The binder studied here covers a surface of the E3 ubiquitin ligase TRIM40, from the nasuta subgroup, made of several loops and a short stretch of helix. The binder is a nanobody of 126 residues, and the target sequence may be just one domain of the protein.

Target: MNADSDVCPICLCPKRRIVSIRCKHTFCKNCLKDYYAISDVKTCPMCRAPFEYYIRESFGSIRIVFLN

Starting nanobody: QVQLVESGGGLVQAGDSLRLSCAASGRTSGILHMAWFRQAPGKEREFVAAIALFGSGTYYADSVRGRFTISKDNAKNTVNLRMNSLKSEDTAIYYCAAFDATGGPNILYPEGYDYWGQGTQVTVSS

Folding the sequences together gives this model.
């Protein structure tokens, strides 16, 4: 597994309720939130880019949700 | 610092089962994944199986899928590999590895893991 879009890099399951962060890597929403809560450095597990919000897309709209 | 200690290796016959264990100690709170790799004589270390410590996800190399089962016991900070239907090509040193939250991005390659055990030998005679 690498940058395969079907599997969440955090939980290793098929992605559910997919969200992205500024580096465009994607994760399950709940996995990203749980990871953020325990991570000291608050960086992407895939590329280490810092982030403090995620992006959720639904029909014609984009929501930005801050994690701090 | 995280320390990993493998156990459970040994000499068995083809068709037998074995259970490997990996105990993690130290600053384990940041570990996202634990995995097993193996290295047969004259070959490079290859991925066997991985388990996410968040949630229930597992991932297996094609060569072991359906025969091996990775599991975790969060209360004991241990990860186990149950190996059924062993074949001679499963003979290798088996290594436990851990991927920390700030580590590399790819769980299939050794370079993606921050901590390693010393390995345990599994020998399968035909």
């Amino acid at each position: 597994m690498n940058a395969d879009s079907d599997v969440c890099p955090i939980c290793l399951c098929p992605k559910r309720r997919i969200v992205s962060i500024r580096c465009k890597h994607t994760f399950c929403k709940n996995c990203l939130k749980d990871y953020y809560a325990i991570s000291d450095v608050k960086t992407c597990p895939m590329c280490r880019a810092p982030f403090e919000y995620y992006i959720r897309e639904s029909f014609g709209s984009i929501r930005i949700v801050f994690l701090n | 610092q995280v320390q990993l200690v493998e156990s459970g290796g040994g000499l068995v016959q083809a068709g037998d089962s074995l259970r490997l264990s990996c105990a993690a100690s130290g600053r384990t709170s940041g570990i996202l994944h634990m995995a097993w790799f193996r290295q047969a004589p004259g070959k490079e270390r290859e991925f066997v199986a991985a388990i996410a410590l968040f949630g229930s996800g597992t991932y297996y190399a094609d060569s072991v899928r359906g025969r091996f089962t990775i599991s975790k016991d969060n209360a004991k900070n241990t990860v186990n590999l149950r190996m059924n239907s062993l074949k001679s090509e499963d003979t290798a040193i088996y290594y436990c590895a851990a991927f920390d939250a700030t580590g590399g991005p790819n769980i299939l390659y050794p370079e993606g893991y921050d901590y390693w055990g010393q390995g345990t030998q599994v020998t399968v005679s035909s």

On the target, the helix supplies D34, Y35 and I38, while the loops supply M1, P9 to C13, S39 to V41, P45, M46 and R48. Numbering runs sequentially along each chain and follows no antibody scheme. Every structure and outcome here is computed, and none comes from an assay.

Each trial mutates the current lead, meaning the best design so far, and is compared with it. The first lead is the starting nanobody, which the model cannot place on the target with confidence.

## Trial 1: G30S and D100V

With G30S in CDR1 and D100V in CDR3, predicted affinity is essentially unaltered. The binder gains a hydroxyl at one position and trades a negative charge for a hydrophobic branch at the other, but neither new residue touches the target consistently. The starting design remains the current lead.

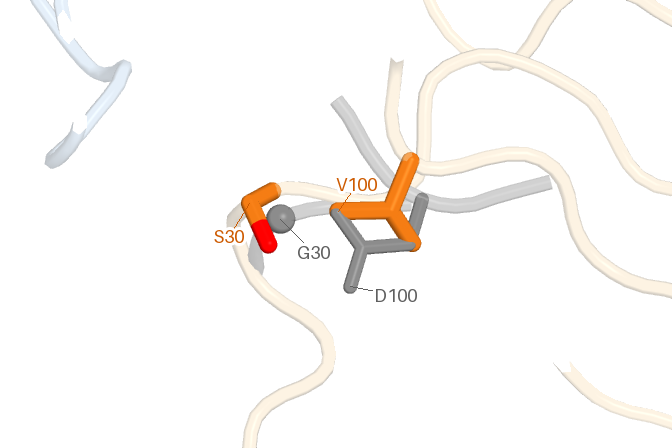
G30S and D100V, with no target residue near enough to draw; close-ups show old side chains in gray, new ones in orange and target residues in blue. Here and below, any dashes link polar atoms that lie close in one sampled model; the discussion ignores those that don't recur across predictions.

## Trial 2: A52W and T102E

Under A52W in CDR2 and T102E in CDR3, computed affinity moves downward. The pair adds a bulky ring and a negative charge, but the placement stays uncertain, so no contact can explain the loss. Both are dropped.

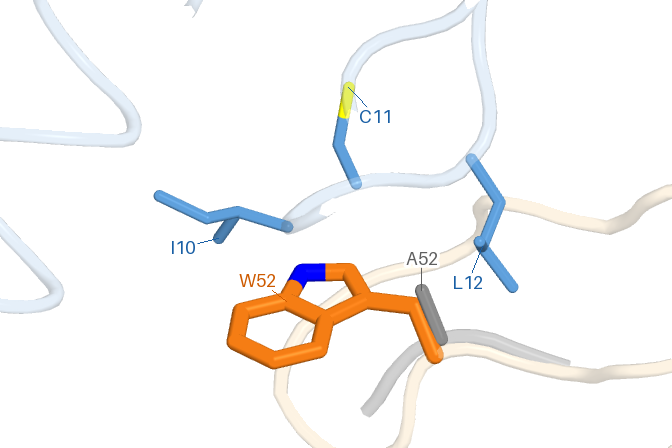
A52W with the target's I10, C11 and L12.

## Trial 3: I51L and I107V

I51L in CDR2 and I107V in CDR3 leave predicted binding about where it was. Both exchange one aliphatic side chain for another, and the binder still finds no reliable position. Neither is kept.

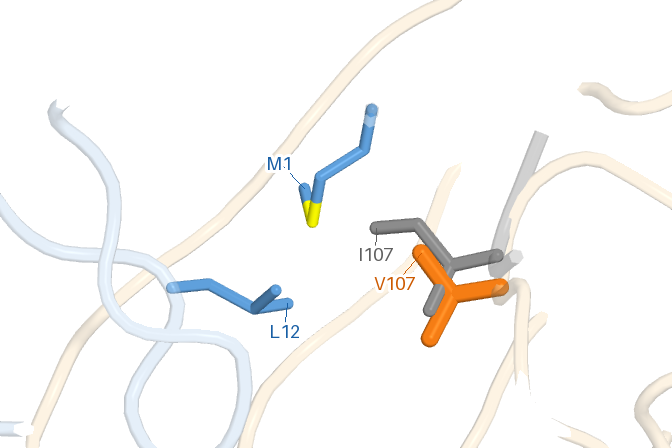
I107V with the target's M1 and L12.

## Trial 4: G57T and L108I

Judged against the current lead, the variant with G57T in CDR2 and L108I in CDR3 has a looser modelled hold. Both introduce branching close to the backbone, which can restrict a loop, but without a trustworthy complex the cause is unknown. The pair is discarded.

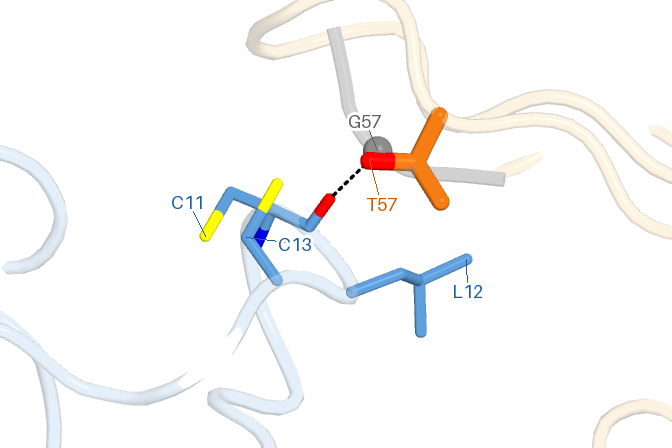
G57T with the target's C11, L12 and C13.

## Trial 5: H33F and G57K

Given H33F in CDR1 and G57K in CDR2, the model expects diminished binding. The first removes the ring nitrogens that let histidine form hydrogen bonds, and the second replaces glycine with a long, charged chain. The placement is again too uncertain to separate their effects, and the lead stands.

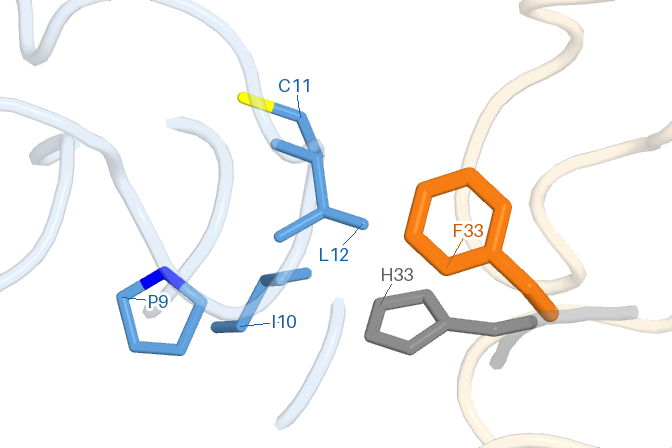
H33F with the target's P9, I10, C11 and L12.

## Trial 6: G30S and F99R

Per the model, binding after G30S in CDR1 and F99R in CDR3 moves sharply upward. A defined complex now appears, in which the binder's S30 hydrogen-bonds to the target's S39 and D40. A small hydroxyl is a natural partner for this polar loop.

R99 makes no lasting contact with the target, so any contribution is probably indirect, perhaps through the shape of CDR3. G30S brought no gain alongside D100V in trial 1, and neither mutation is tested alone, so the credit belongs to the pair. Both enter the current lead.

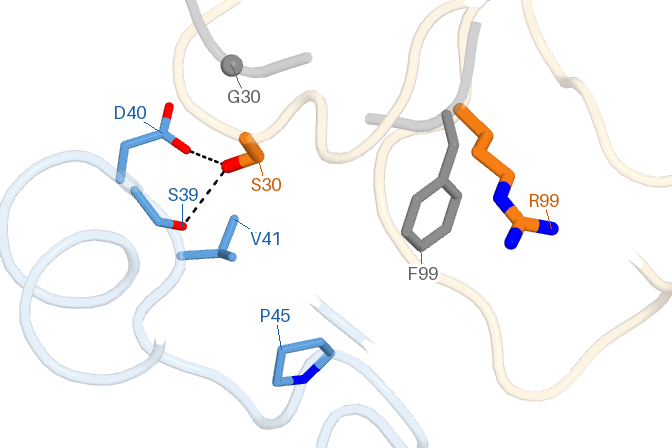
G30S and F99R with the target's S39, D40, V41 and P45.

## Trial 7: S29E and T102V

For S29E in CDR1 with T102V in CDR3, predicted affinity is about unchanged. E29 rests against the target's I38 as the serine did, but brings a negative charge near the target's D40. V102 keeps the threonine's main-chain hydrogen bond to the target's P45 and adds nonpolar contact with P9 and M46. Repulsion and extra packing may cancel, or both may matter little. Neither mutation is adopted.

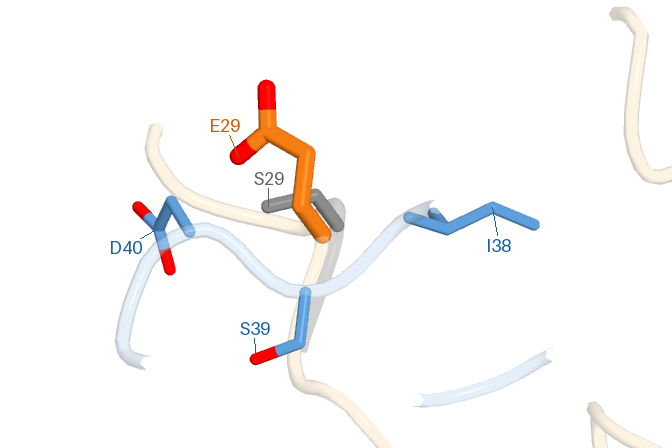
S29E with the target's I38, S39 and D40.

## Trial 8: S30R and Y59N

Under S30R in CDR1 and Y59N in CDR2, modelled affinity falls. R30 lies against the target's D40 and V41, but gives up the serine's hydrogen bonds to S39 and D40 without forming a salt bridge. N59 loses the contact that the tyrosine ring made with the target's L12.

The binder's S29 and L32 also come away from the target's I38 and I10, respectively. Either mutation could be responsible, and both are dropped.

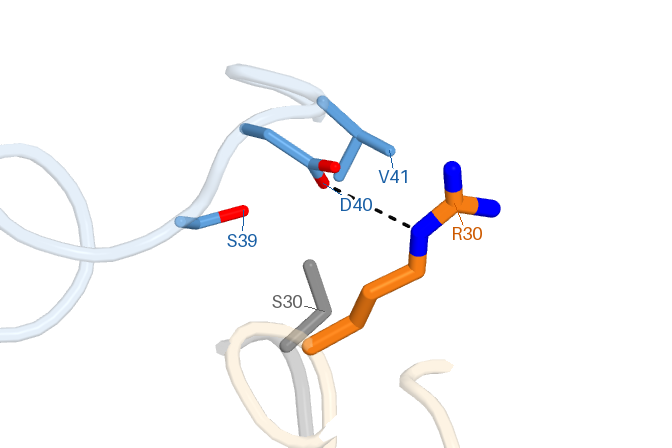
S30R with the target's S39, D40 and V41.

## Trial 9: S29R and A101P

S29R in CDR1 and A101P in CDR3, placed in the current lead, shift predicted binding unfavorably. Arginine might seem a good match for the target's D40, yet R29 only grazes I38, S39 and D40, where the serine sat against I38. P101 meets the target's Y35, whereas the alanine just brushed P45 and R48.

Elsewhere, the binder's D100 loses its salt bridge to the target's R48, L32 leaves the target's I10, and Y59 leaves L12. These scattered losses suggest a shift of the whole interface. The lead is retained.

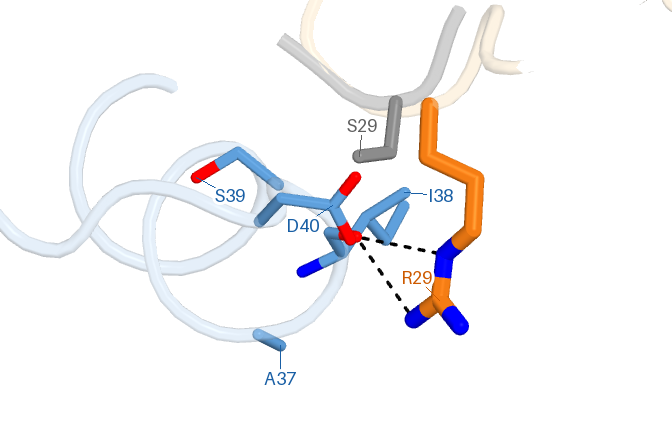
S29R with the target's A37, I38, S39 and D40.

## Trial 10: S29D and Y59N

With S29D in CDR1 and Y59N in CDR2, the computed grip is looser than the current lead's. D29 trades contact with the target's I38 for contact with D40, including a hydrogen bond to its backbone, but this puts like charges together. N59 again fails to engage the target's L12, and the binder's L32 slips off I10.

Glutamate at position 29 came with no net loss in trial 7, so charge alone is an incomplete explanation. Y59N is shared with trial 8, which makes it a suspect. Neither mutation goes forward.

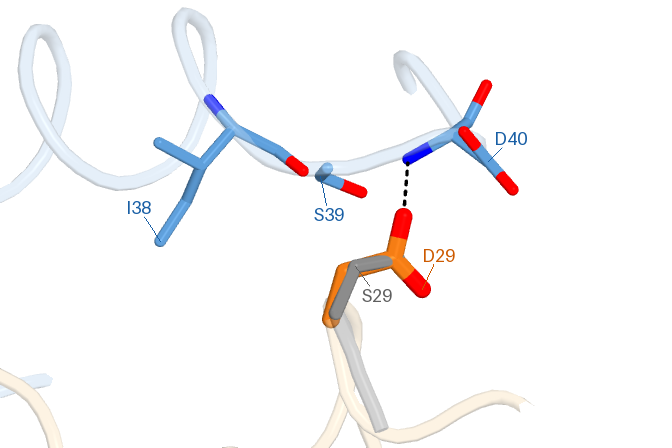
S29D with the target's I38, S39 and D40.

## Trial 11: S30I and L32I

Given S30I and L32I, both in CDR1, the model expects greatly diminished binding. The complex can no longer be placed reliably. Isoleucine lacks the hydroxyl with which S30 bonded to the target's S39 and D40. The binder's L32 nestled among the target's I10, Y35 and P45, and moving its branch point may spoil that fit even though it stays hydrophobic. Both are rejected.

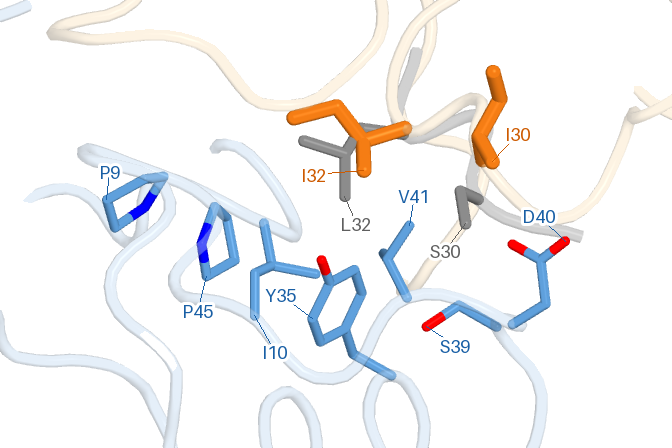
S30I and L32I with the target's P9, I10, Y35, S39, D40, V41 and P45.

## Trial 12: S30G and D100R

Per the model, binding declines after S30G in CDR1 and D100R in CDR3. Without a hydroxyl, G30 only skims the target's S39 and D40. The charge reversal at position 100 removes the salt bridge to the target's R48, and R100 makes just a glancing contact with D40. The binder's A101 gains a backbone hydrogen bond to R48, which apparently does not compensate. The lead keeps S30 and D100.

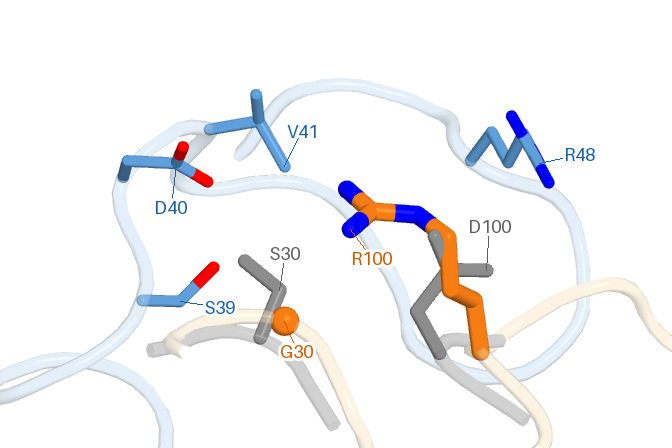
S30G and D100R with the target's S39, D40, V41 and R48.

## Trial 13: A52P and Y59H

For A52P and Y59H, both in CDR2, predicted affinity is severely compromised. The local contacts do not explain this, since P52 still sits against the target's C11 and L12, and H59 still meets L12.

The visible losses are in CDR1, where S29 leaves the target's I38 and S30 loses its hydrogen bond to S39. One possibility is that proline's rigid backbone changes how the binder is seated. The pair is set aside.

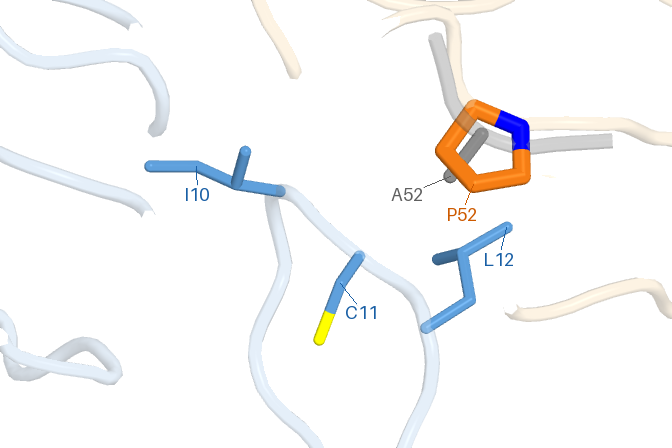
A52P with the target's I10, C11 and L12.

## Trial 14: I107V

Under I107V alone, in CDR3, computed affinity moves downward. The smaller valine keeps the isoleucine's contact with the target's L12 and also touches M1. The binder's A101 gains a backbone hydrogen bond to the target's R48, and P105 meets M46, but L32 loses I10.

That loss may outweigh the gains, although the contacts give no clear answer. The current lead is unchanged.

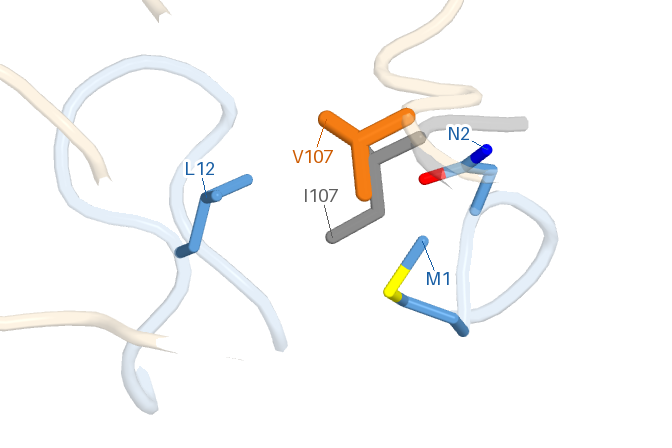
I107V with the target's M1, N2 and L12.

## Trial 15: R27H and Y59G

R27H in CDR1 and Y59G in CDR2 shift modelled binding strongly for the worse. The binder's R27 formed a salt bridge with the target's D40, which the shorter, mostly neutral histidine hardly reaches. G59 has no side chain to lay against the target's L12.

The binder's L32 also parts from the target's I10, and D100 loses its salt bridge to R48. Losing both charge pairing and hydrophobic contact plausibly accounts for the size of the drop. Neither mutation is kept.

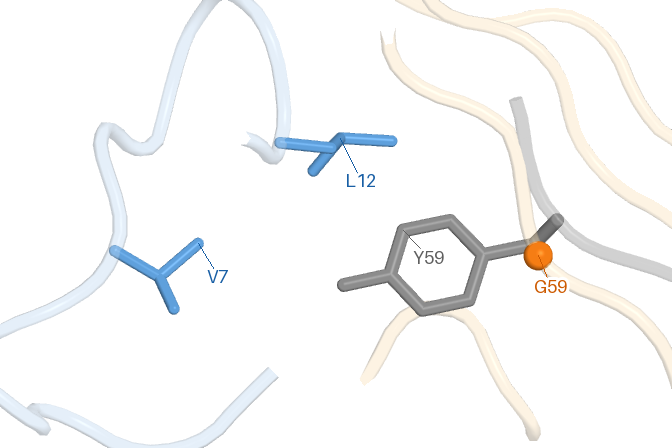
Y59G with the target's V7 and L12.

## Trial 16: L32W and F54L

Against the current lead, the variant with L32W in CDR1 and F54L in CDR2 has a much looser predicted hold. No dependable complex remains. The original side chains shared one largely hydrophobic patch of the target, L32 touching I10, Y35 and P45, and F54 touching I10, D34, Y35 and I38. Tryptophan may be too large for the first spot and leucine too small for the second, though the pair cannot tell us which matters more. Both are dropped.

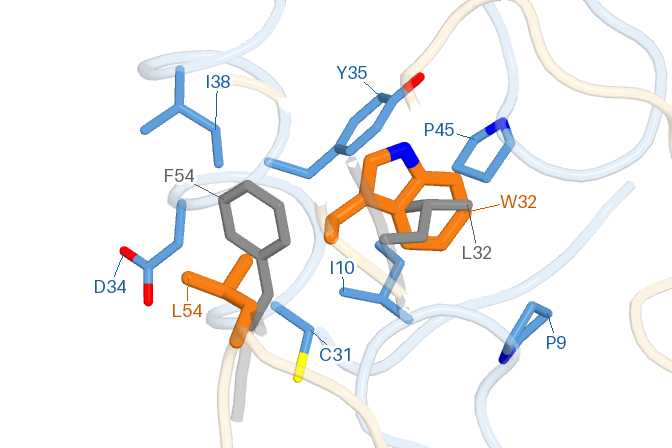
L32W and F54L with the target's P9, I10, C31, D34, Y35, I38 and P45.

## Trial 17: I107V and L108I

Given I107V and L108I together in CDR3, the model expects improved binding. V107 keeps the contact with the target's L12, while position 108 has no consistent target contact before or after. The gains are nearby, where the binder's A101 settles against the target's R48 and P105 against V7.

Since I107V alone lowered predicted binding in this same lead, L108I makes the difference here, perhaps by reshaping the loop. Whether it would help without V107 is untested in this lead. Both are carried forward.

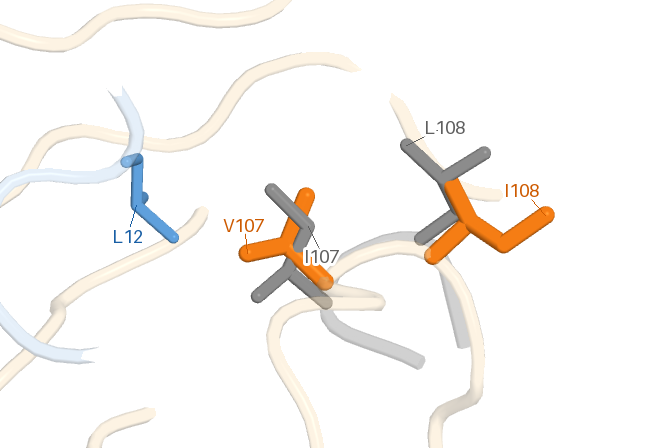
I107V and L108I with the target's L12.

## Trial 18: P105L

Per the model, binding rises after P105L in CDR3. The proline lay against the target's M1 and V7, whereas the leucine has no persistent contact, and the binder's V107 also leaves the target's L12.

Polar contacts appear in exchange. The binder's G103 forms a main-chain hydrogen bond with the target's M46, D114 forms a salt bridge with R48, and S30 bonds to the backbone of D40. Removing the proline's constraint may let CDR3 settle into a better position. P105L joins the current lead.

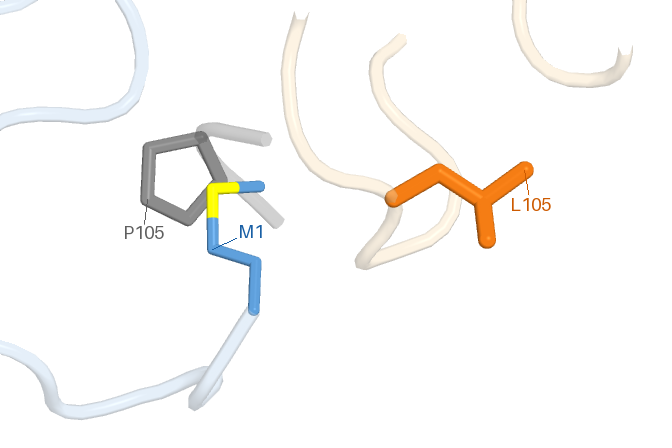
P105L with the target's M1, the old binder being laid onto the new pose.

## The resulting design

The best design overall carries G30S, F99R, P105L, I107V and L108I. Its predicted binding is far better than that of the starting nanobody, and its interface is modelled with confidence.

Final nanobody: QVQLVESGGGLVQAGDSLRLSCAASGRTSSILHMAWFRQAPGKEREFVAAIALFGSGTYYADSVRGRFTISKDNAKNTVNLRMNSLKSEDTAIYYCAARDATGGLNVIYPEGYDYWGQGTQVTVSS

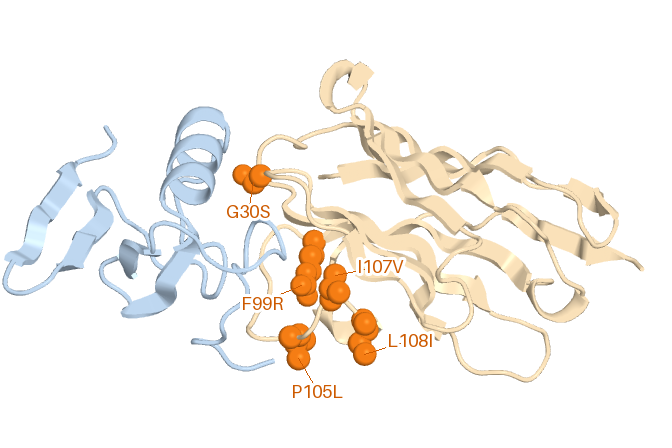
The whole final complex, with the target in pale blue, the binder in pale orange and the side chains that differ from the start as orange spheres.

## What this target wants from a binder

The predictions favor a hydrophobic center with polar contacts around it. At the center, the binder's L32 and F54 cover the target's I10 and Y35, extending to P45, D34 and I38. Beside them, a small A52 fits against the target's C11 and L12, H33 touches L12 and bonds to the backbone of P9 and I10, and G57 pairs with the backbone of C11.

The target's S39 and D40 loop is best met by small hydroxyl side chains, the binder's S29 and S30, with R27 supplying a positive charge for D40. The target's R48 calls for acidic partners, the binder's D100 and D114, with A101 alongside. The main chain of the binder's T102 and G103 bonds to that of the target's P45 and M46. The binder's R99, L105, V107 and I108 make no steady contact in the final model and may serve to shape CDR3.

The predictions argue against reshaping L32 or F54, removing the hydroxyl of S30, giving up either the R27 or the D100 salt bridge, and placing proline or tryptophan at position 52. Every variant that replaces Y59 also fares worse, although that residue is not among the final contacts. These cautions come from paired mutations, so they mark risks without isolating the cost of any one change.